The binder covers a patch of strands and adjoining loops on a DUF2147 domain-containing protein from Lichenihabitans, where nonpolar side chains and exposed backbone lie among charged groups. All structures and effects on binding described here are computed, and none has been measured.

The target sequence is: MNIRKCLVALAAGYLMTLAPAYAAPKSVIGTWLTEDDAGRIRIELCKPGSDTICGFVVWMKSIKDDDGKIRLDEKNPDTKKRSRQLLGHELILSLKPNEDDRYAGKIYDADNGKSYDVTLWAEEPNEVRVKGCFLHYLCGSQTWKRVTDLAPGQLIGATGQPNGPRRDTE

The starting design, an 81-residue minibinder, is: MKNYSADSILNKLKISIIENYVKKQVKDNPEIGYDGLLALVRKAAEETDDPEDKEELEDFAEVIVKHRDSVFTPEFFERVR

In silico complex, binder last:
């Protein structure tokens, strides 16, 4: 009796009929370690029910500068925000979904107080690609990796709460 | 020269931008090296009237200087030729 193909087909066939579950969405939601380990970025919906994402620096490898002072958002174009700690600032500024499950908008560079155009998407389930451009044609990219642990000093509170990061509008 | 912390959040993104710029320049200037790259970026900063764009180009020049020995080595320029 030649049933070996039937037995294999039963197991393989059932797994193949569940193939839509293998397309489980590649999500940008989560906490991501930057390529050089300099920070952890928590990406979330900007508000419940929104399709727009926001990202916050919830951990930094160094919270102090070379003089031992707490690093501040001192280049922020809003002078009222310049005394705020760099830890907890909004890095990803309300990116909107576009075609192909990519998000586009602005990323904030606290080093100079400017925002760049950026596209962000989940390349793999545990990786996001961040592509930024300057002067419309000078583009580069980073890959951030998902983290599920807690680093010492990582902000764990909800956005807007004392133990959480801060929205740009605050 | 500014003292950039090695822990700048977007440092790797900026390095990636500069690397892609070098790859484009090598196509038109195969002999470009570290000194040529730095001179081009500094000249662009001098010629830019927008103070925000000037500051960003000066920031890129500082990133180039900081990573001379780790990224923008002679070996890098040979690889992209």
């Amino acid at each position: 009796m030649n049933i070996r193909k039937c037995l294999v087909a039963l197991a393989a066939g059932y797994l193949m009929t569940l193939a839509p579950a293998y397309a489980a969405p590649k999500s940008v939601i989560g906490t991501w370690l930057t390529e050089d380990d300099a920070g952890r970025i928590r990406i979330e919906l900007c508000k419940p029910g929104s399709d727009t994402i926001c990202g916050f620096v919830v951990w930094m490898k160094s919270i102090k500068d070379d003089d031992g002072k707490i690093r501040l958002d001192e280049k922020n174009p809003d002078t009222k925000k310049r005394s705020r700690q760099l830890l907890g600032h909004e890095l990803i500024l309300s990116l909107k979904p576009n075609e192909d499950d990519r998000y586009a908008g602005k990323i904030y560079d606290a080093d100079n107080g400017k925002s760049y155009d950026v596209t962000l998407w989940a390349e793999e389930p545990n990786e996001v690609r961040v592509k930024g451009c300057f002067l419309h044609y000078l583009c580069g990219s980073q890959t951030w990796k998902r983290v599920t642990d807690l680093a010492p000093g990582q902000l764990i509170g909800a956005t807007g709460q004392p133990n959480g990061p801060r929205r740009d509008t605050e | 020269m500014k003292n950039y912390s090695a822990d700048s959040i977007l440092n790797k993104l900026k390095i990636s931008i500069i690397e892609n710029y070098v790859k484009k320049q090598v196509k038109d200037n195969p002999e470009i090296g570290y000194d040529g790259l730095l001179a081009l970026v500094r000249k662009a900063a001098e010629e830019t009237d927008d103070p925000e764009d000037k500051e960003e180009l000066e920031d890129f020049a500082e990133v180039i200087v900081k990573h001379r020995d780790s990224v923008f080595t002679p070996e890098f320029f040979e690889r992209v030729r």

The binder's first helix and the loop before it reach from target Ala38 and Leu91 to the strand running from Leu138 to Gln142, while its third helix rests against target Phe134. Each candidate is made from the best design so far and compared with it.

The first candidate combines L10F and N11Y, and predicted binding is reduced. Binder Leu10 sits against target Leu91, Ile107 and Asp109, whereas Phe10 exchanges Leu91 for Tyr108, and the binder's neighbouring Ile9 leaves target Ala38. Position 11 only grazes target Asp36 with either side chain. The rigid ring may fit less well than leucine, although the two edits are not separated.

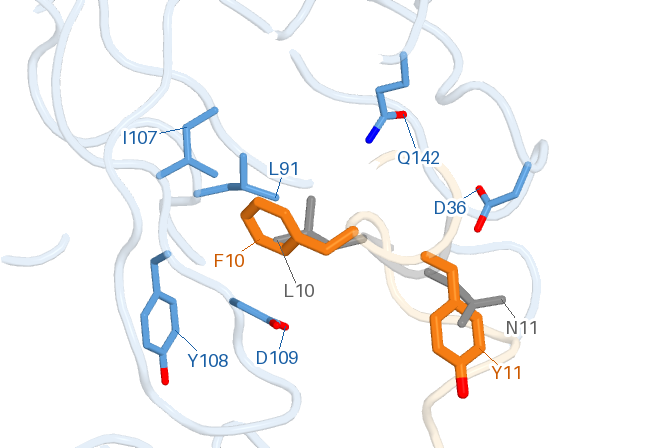
L10F and N11Y near target Leu91, Ile107 and Asp109, with old side chains in gray, new ones in orange and target residues in blue. Throughout, dashed lines are the polar contacts of just the one model drawn; a bond that most other predictions lack is treated as absent in the text.

Together, K12L, L13N, K14H and E52Y are predicted to be severely damaging. Beforehand, binder Lys12 lies against target Glu35, Asp36 and Gln142, Leu13 covers target Gly132 and Gly140 to Gln142, Lys14 forms a salt bridge with target Asp109, and the Glu52 backbone hydrogen-bonds to target Lys114. The variant cannot be placed reliably on the target, so its contacts are unknown and no single edit can be blamed.

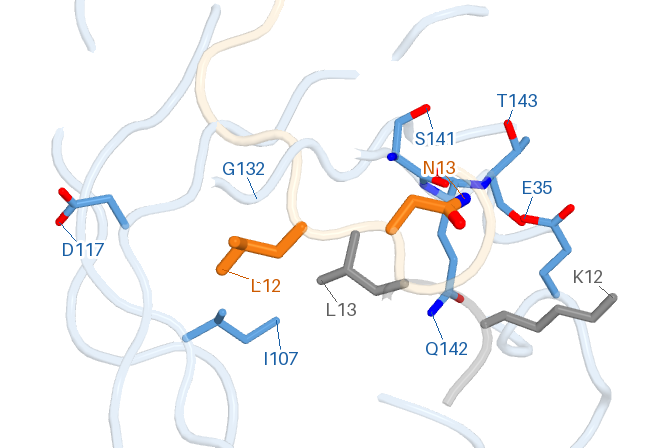
K12L and L13N, with the variant superposed on the earlier pose, near target Glu35, Gly132 and Gln142.

With L13N alone, the modelled interface deteriorates. The binder's Asn13 stays against target Gly140 and Ser141 and makes hydrogen bonds to Gln142 and the backbones of Val130 and Gly140, but it gives up leucine's contact with Gly132. Binder Ser8 also loses its hydrogen bond to target Asp111. Glycines leave a strand's surface open for a nonpolar side chain to cover, and the new hydrogen bonds probably fail to repay the cost of removing water from an amide.

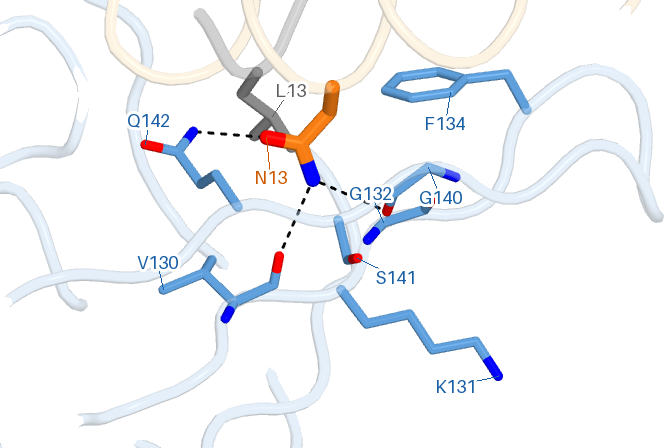
L13N beside target Val130, Gly132, Gly140 and Gln142.

The edit K12P is predicted to be beneficial, and it is carried forward. Binder Pro12 touches the same target residues as the lysine, Glu35, Asp36 and Gln142, while binder Ile9 gains contact with target Ile41. Despite its acidic neighbours, the lysine makes no salt bridge. Proline is often well accommodated near the start of a helix, where it may stiffen the backbone and help seat Ile9.

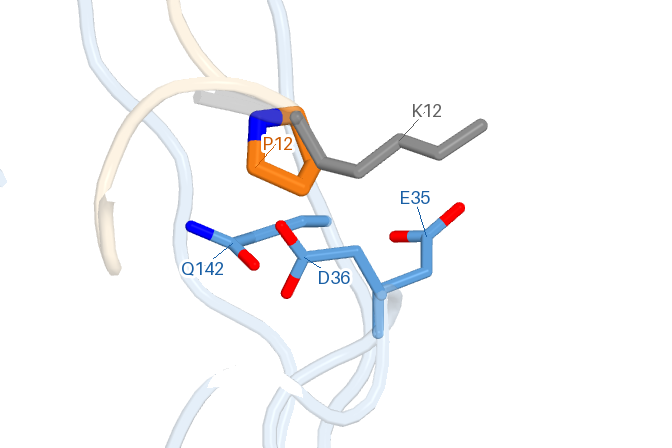
K12P next to target Glu35, Asp36 and Gln142.

When S5P and H67Y are added, the modelled interaction gets stronger, and both are retained. Neither binder position touches the target consistently, before or after. Elsewhere, binder Leu10 gains contact with target Leu91 and binder Lys14 with target Tyr116, while Pro12 draws away from target Glu35 and Gln142, and Asp7 loses its hydrogen bond to target Ser62. An indirect effect on the binder's shape is plausible, but it cannot be assigned to either edit.

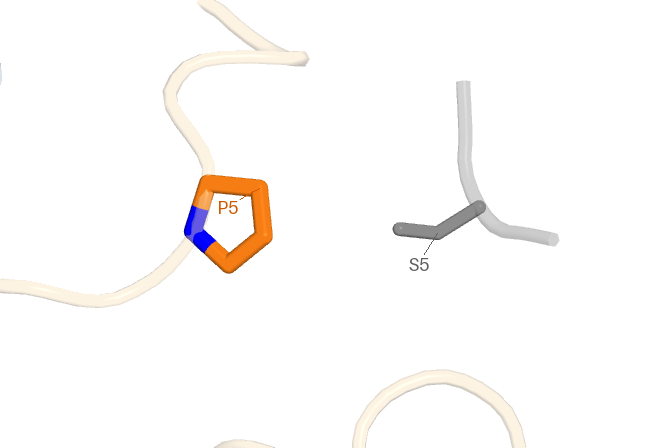
S5P, with the old binder superposed on the new pose and no target residue close enough to draw.

For D53L, predicted binding is essentially unchanged, and the edit is not kept. Binder Asp53 rests on target Leu135, and leucine extends this contact to Phe134. A nonpolar side chain seems suited to these neighbours, but binder Ile17 loses Phe134 and binder Glu56 loses its hydrogen bond to the target's Leu135 backbone, so gains and losses may cancel.

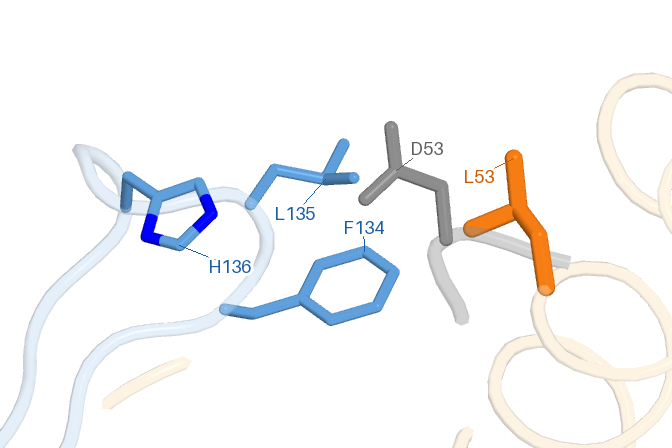
D53L beside target Phe134, Leu135 and His136.

The next candidate pairs A6K with K14F, and the modelled interface deteriorates sharply. Binder Ala6 touches target Ala38, whereas Lys6 only brushes target Arg71, a residue of like charge. Binder Phe14 lies against target Asp109 and Tyr116 but cannot make the salt bridge and hydrogen bond that lysine forms with them. Covering a carboxylate without a charged partner may be costly in this pose, though neither edit is tested alone.

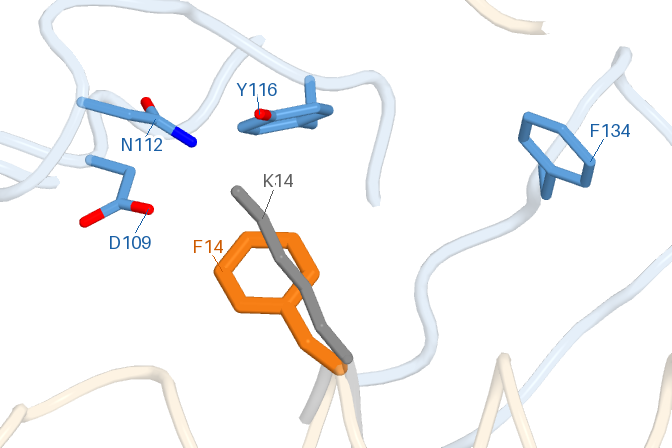
K14F near target Asp109, Tyr116 and Phe134.

Q25A is predicted to be neutral and is not adopted. Neither glutamine nor alanine at this position in the binder's first helix holds a contact with the target. Binder Tyr21 picks up target Leu135, with no evident benefit.

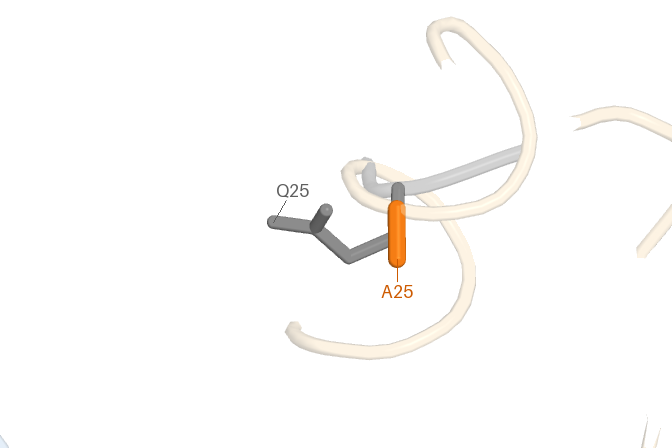
Q25A, with no target residue near enough to be shown.

A6K and K14F return together with E19K and E47D, and predicted binding is improved, making this the best design so far. Binder Lys6 gives up alanine's contact with target Ala38 and finds no regular partner. Binder Phe14 again forfeits lysine's polar bonds, but now lies against target Tyr116 and Phe134 instead of covering Asp109, an aromatic setting that should suit it better. The backbone of binder Ile9 also gains a hydrogen bond to target Gln142.

Only E19K and E47D distinguish this candidate from the earlier pairing, yet neither position makes a lasting contact with the target in either form. The contacts do not explain how they reverse the outcome, so the gain belongs to the four edits as a set.

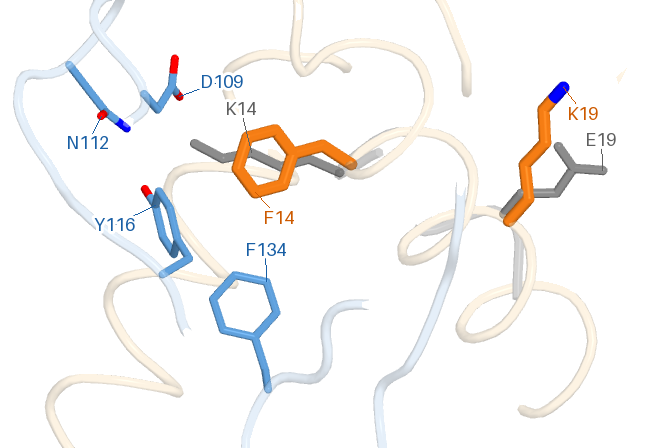
K14F and E19K, shown with target Asp109, Tyr116 and Phe134.

Combining Y21F with K66R is predicted to be tolerated without gain, and the pair is left out. Binder Tyr21 leans on target Leu138, which phenylalanine hardly reaches. Binder Lys66 forms salt bridges with target Asp109 and Asp111, and arginine keeps the one to Asp109. Preserving the ring and the positive charge may be enough at these positions.

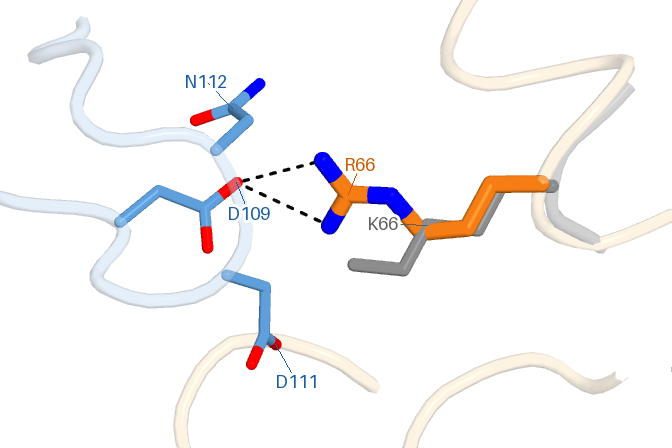
K66R near target Asp109, Asp111 and Asn112.

With the reversion P12K, the modelled interaction gets much weaker. Of proline's partners in the best design so far, target Glu35, Asp36 and Gln142, lysine keeps only Asp36. Binder Ile9 loses target Ile41 and its backbone hydrogen bond to Gln142, and binder Leu13 loses target Lys131. The Ile41 contact thus comes and goes with proline, supporting the inference that Pro12 positions this end of the helix.

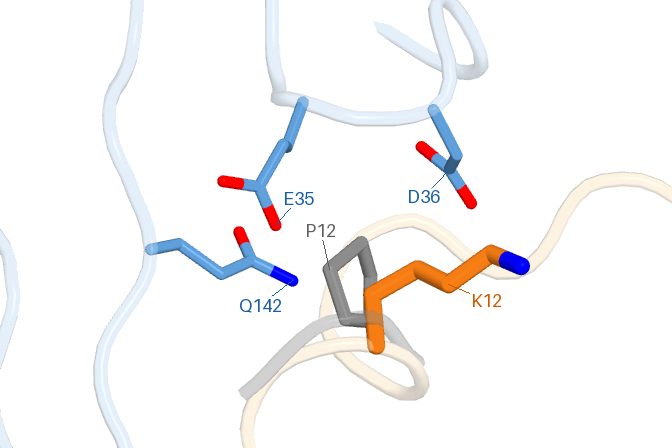
P12K alongside target Glu35, Asp36 and Gln142.

E56F and L57D are jointly predicted to be strongly deleterious. Binder Glu56 hydrogen-bonds to the backbone of target Leu135, though it lies near the like charge of target Asp117. Phenylalanine trades these interactions for contact with target Tyr116 and Phe134 while still touching Leu135. Binder Leu57 also rests on Leu135, which aspartate scarcely touches. The lost hydrogen bond, the charge placed at a nonpolar position, or both could be responsible.

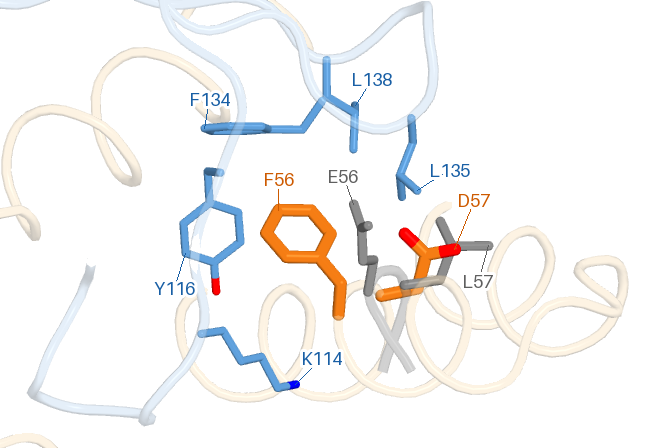
E56F and L57D near target Tyr116, Phe134 and Leu135, with the old binder superposed on the new pose.

Introducing S8L and D59S greatly reduces predicted binding. Binder Ser8 hydrogen-bonds to target Asp111, whereas leucine finds no stable partner, and the adjacent binder Asp7 leaves target Ser62 and pairs with Arg71. Binder Asp59 forms a salt bridge with target Lys114, which serine replaces with hydrogen bonds to Lys114 and Tyr116. Each edit removes a well-matched polar pairing, and their shares of the loss are unknown.

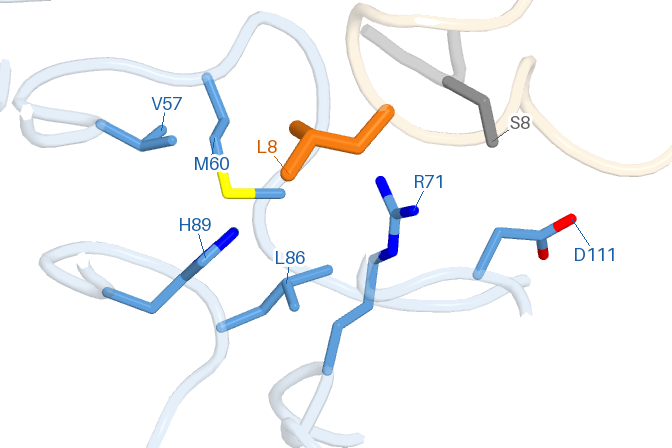
S8L near target Val57, Arg71 and Asp111.

E31D leaves predicted binding about where it was and is not taken up. This binder loop position has no persistent contact with the target in either form, and the shorter side chain keeps the same charge.

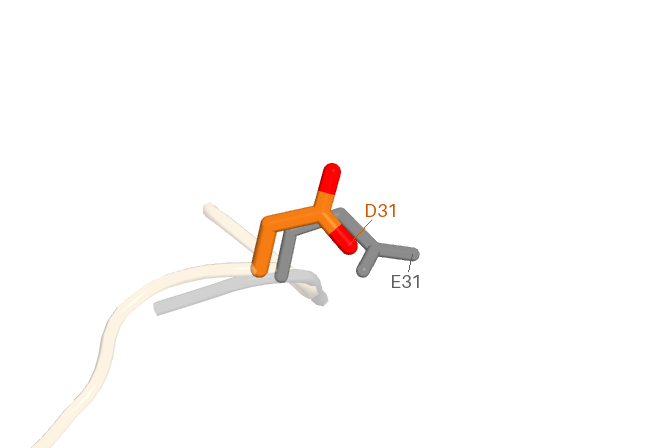
E31D, with no target residue within drawing range.

The edit F60Y is predicted to be highly damaging. Binder Phe60 lies against target Phe134 and Leu138, but tyrosine retains only Phe134, and binder Ile17 loses target Leu138 and Cys139. The added hydroxyl finds no hydrogen-bond partner on the target and probably disturbs the nonpolar cluster that the two binder helices form around these residues.

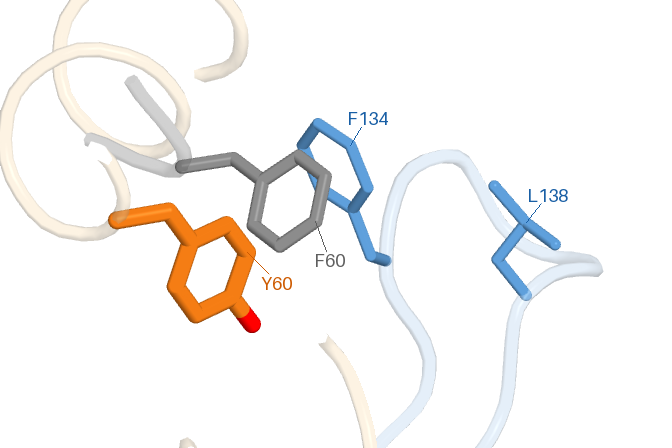
F60Y beside target Phe134 and Leu138.

With I17V and D53H, the modelled interaction gets weaker. Binder Val17 keeps isoleucine's partners, target Phe134, Leu138, Cys139 and Gly140. Binder His53 keeps aspartate's contact with target Leu135 and adds packing and a hydrogen bond with target His136. Elsewhere, binder Ile9 loses target Ile41 and binder Glu56 no longer lies against Leu135. The smaller valine may fill its site less completely, but the contacts do not single out either edit.

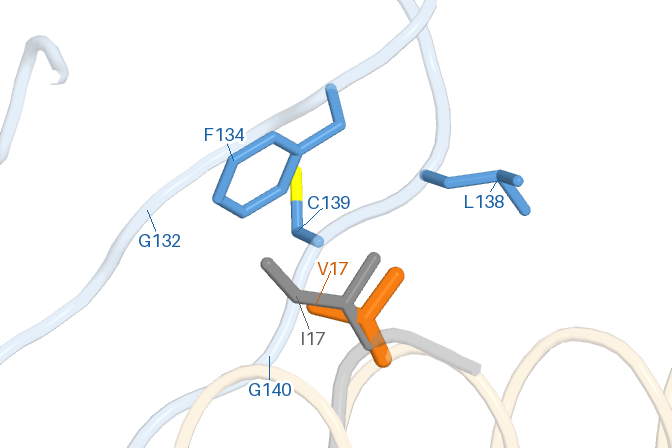
I17V among target Phe134, Leu138, Cys139 and Gly140.

The best design overall carries S5P, A6K, K12P, K14F, E19K, E47D and H67Y. Its interface is modelled with confidence, and its predicted binding is greatly improved over the start.

Its sequence is: MKNYPKDSILNPLFISIIKNYVKKQVKDNPEIGYDGLLALVRKAAEDTDDPEDKEELEDFAEVIVKYRDSVFTPEFFERVR

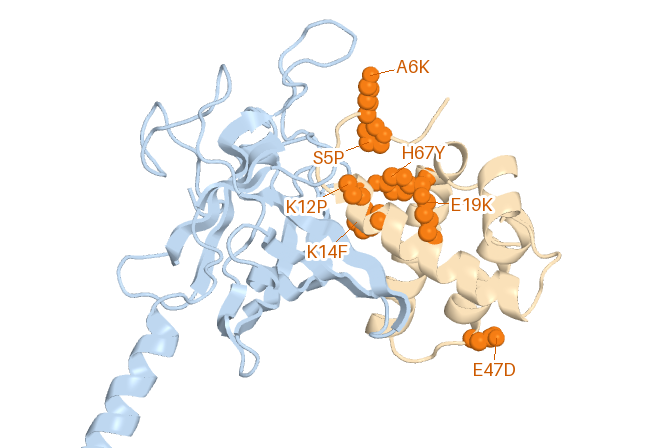
The final complex, with the target in pale blue, the binder in pale orange and side chains that differ from the start as orange spheres.

On this target, the predictions favor a nonpolar core with well-matched polar groups around it. Binder Ile9 meets target Ile41, Val57 and Leu91, binder Leu10 meets target Ile107, and binder Ile17, Leu57 and Phe60 gather around target Phe134, Leu135 and Leu138. The clearest preferences, each shown by a single edit, are for proline over lysine at binder position 12, leucine over asparagine at 13, and phenylalanine over tyrosine at 60. Phe14 against target Tyr116 and Phe134 is favored only in combination with other edits.

Around this core, the favored design has hydrogen bonds from binder Ser8 to target Asp111, and from binder Ser16, Asn20 and Glu56 to the target backbone at Ser141, Cys139 and Leu135. Acidic side chains at binder positions 59 and 62 pair with target Lys114, and a basic one at 66 pairs with target Asp109 and Asp111. The predictions argue against adding polar groups at positions 13 and 60 and, less certainly because those edits come in pairs, against placing a charge at 57 or giving up the polar pairings at 8, 56 and 59.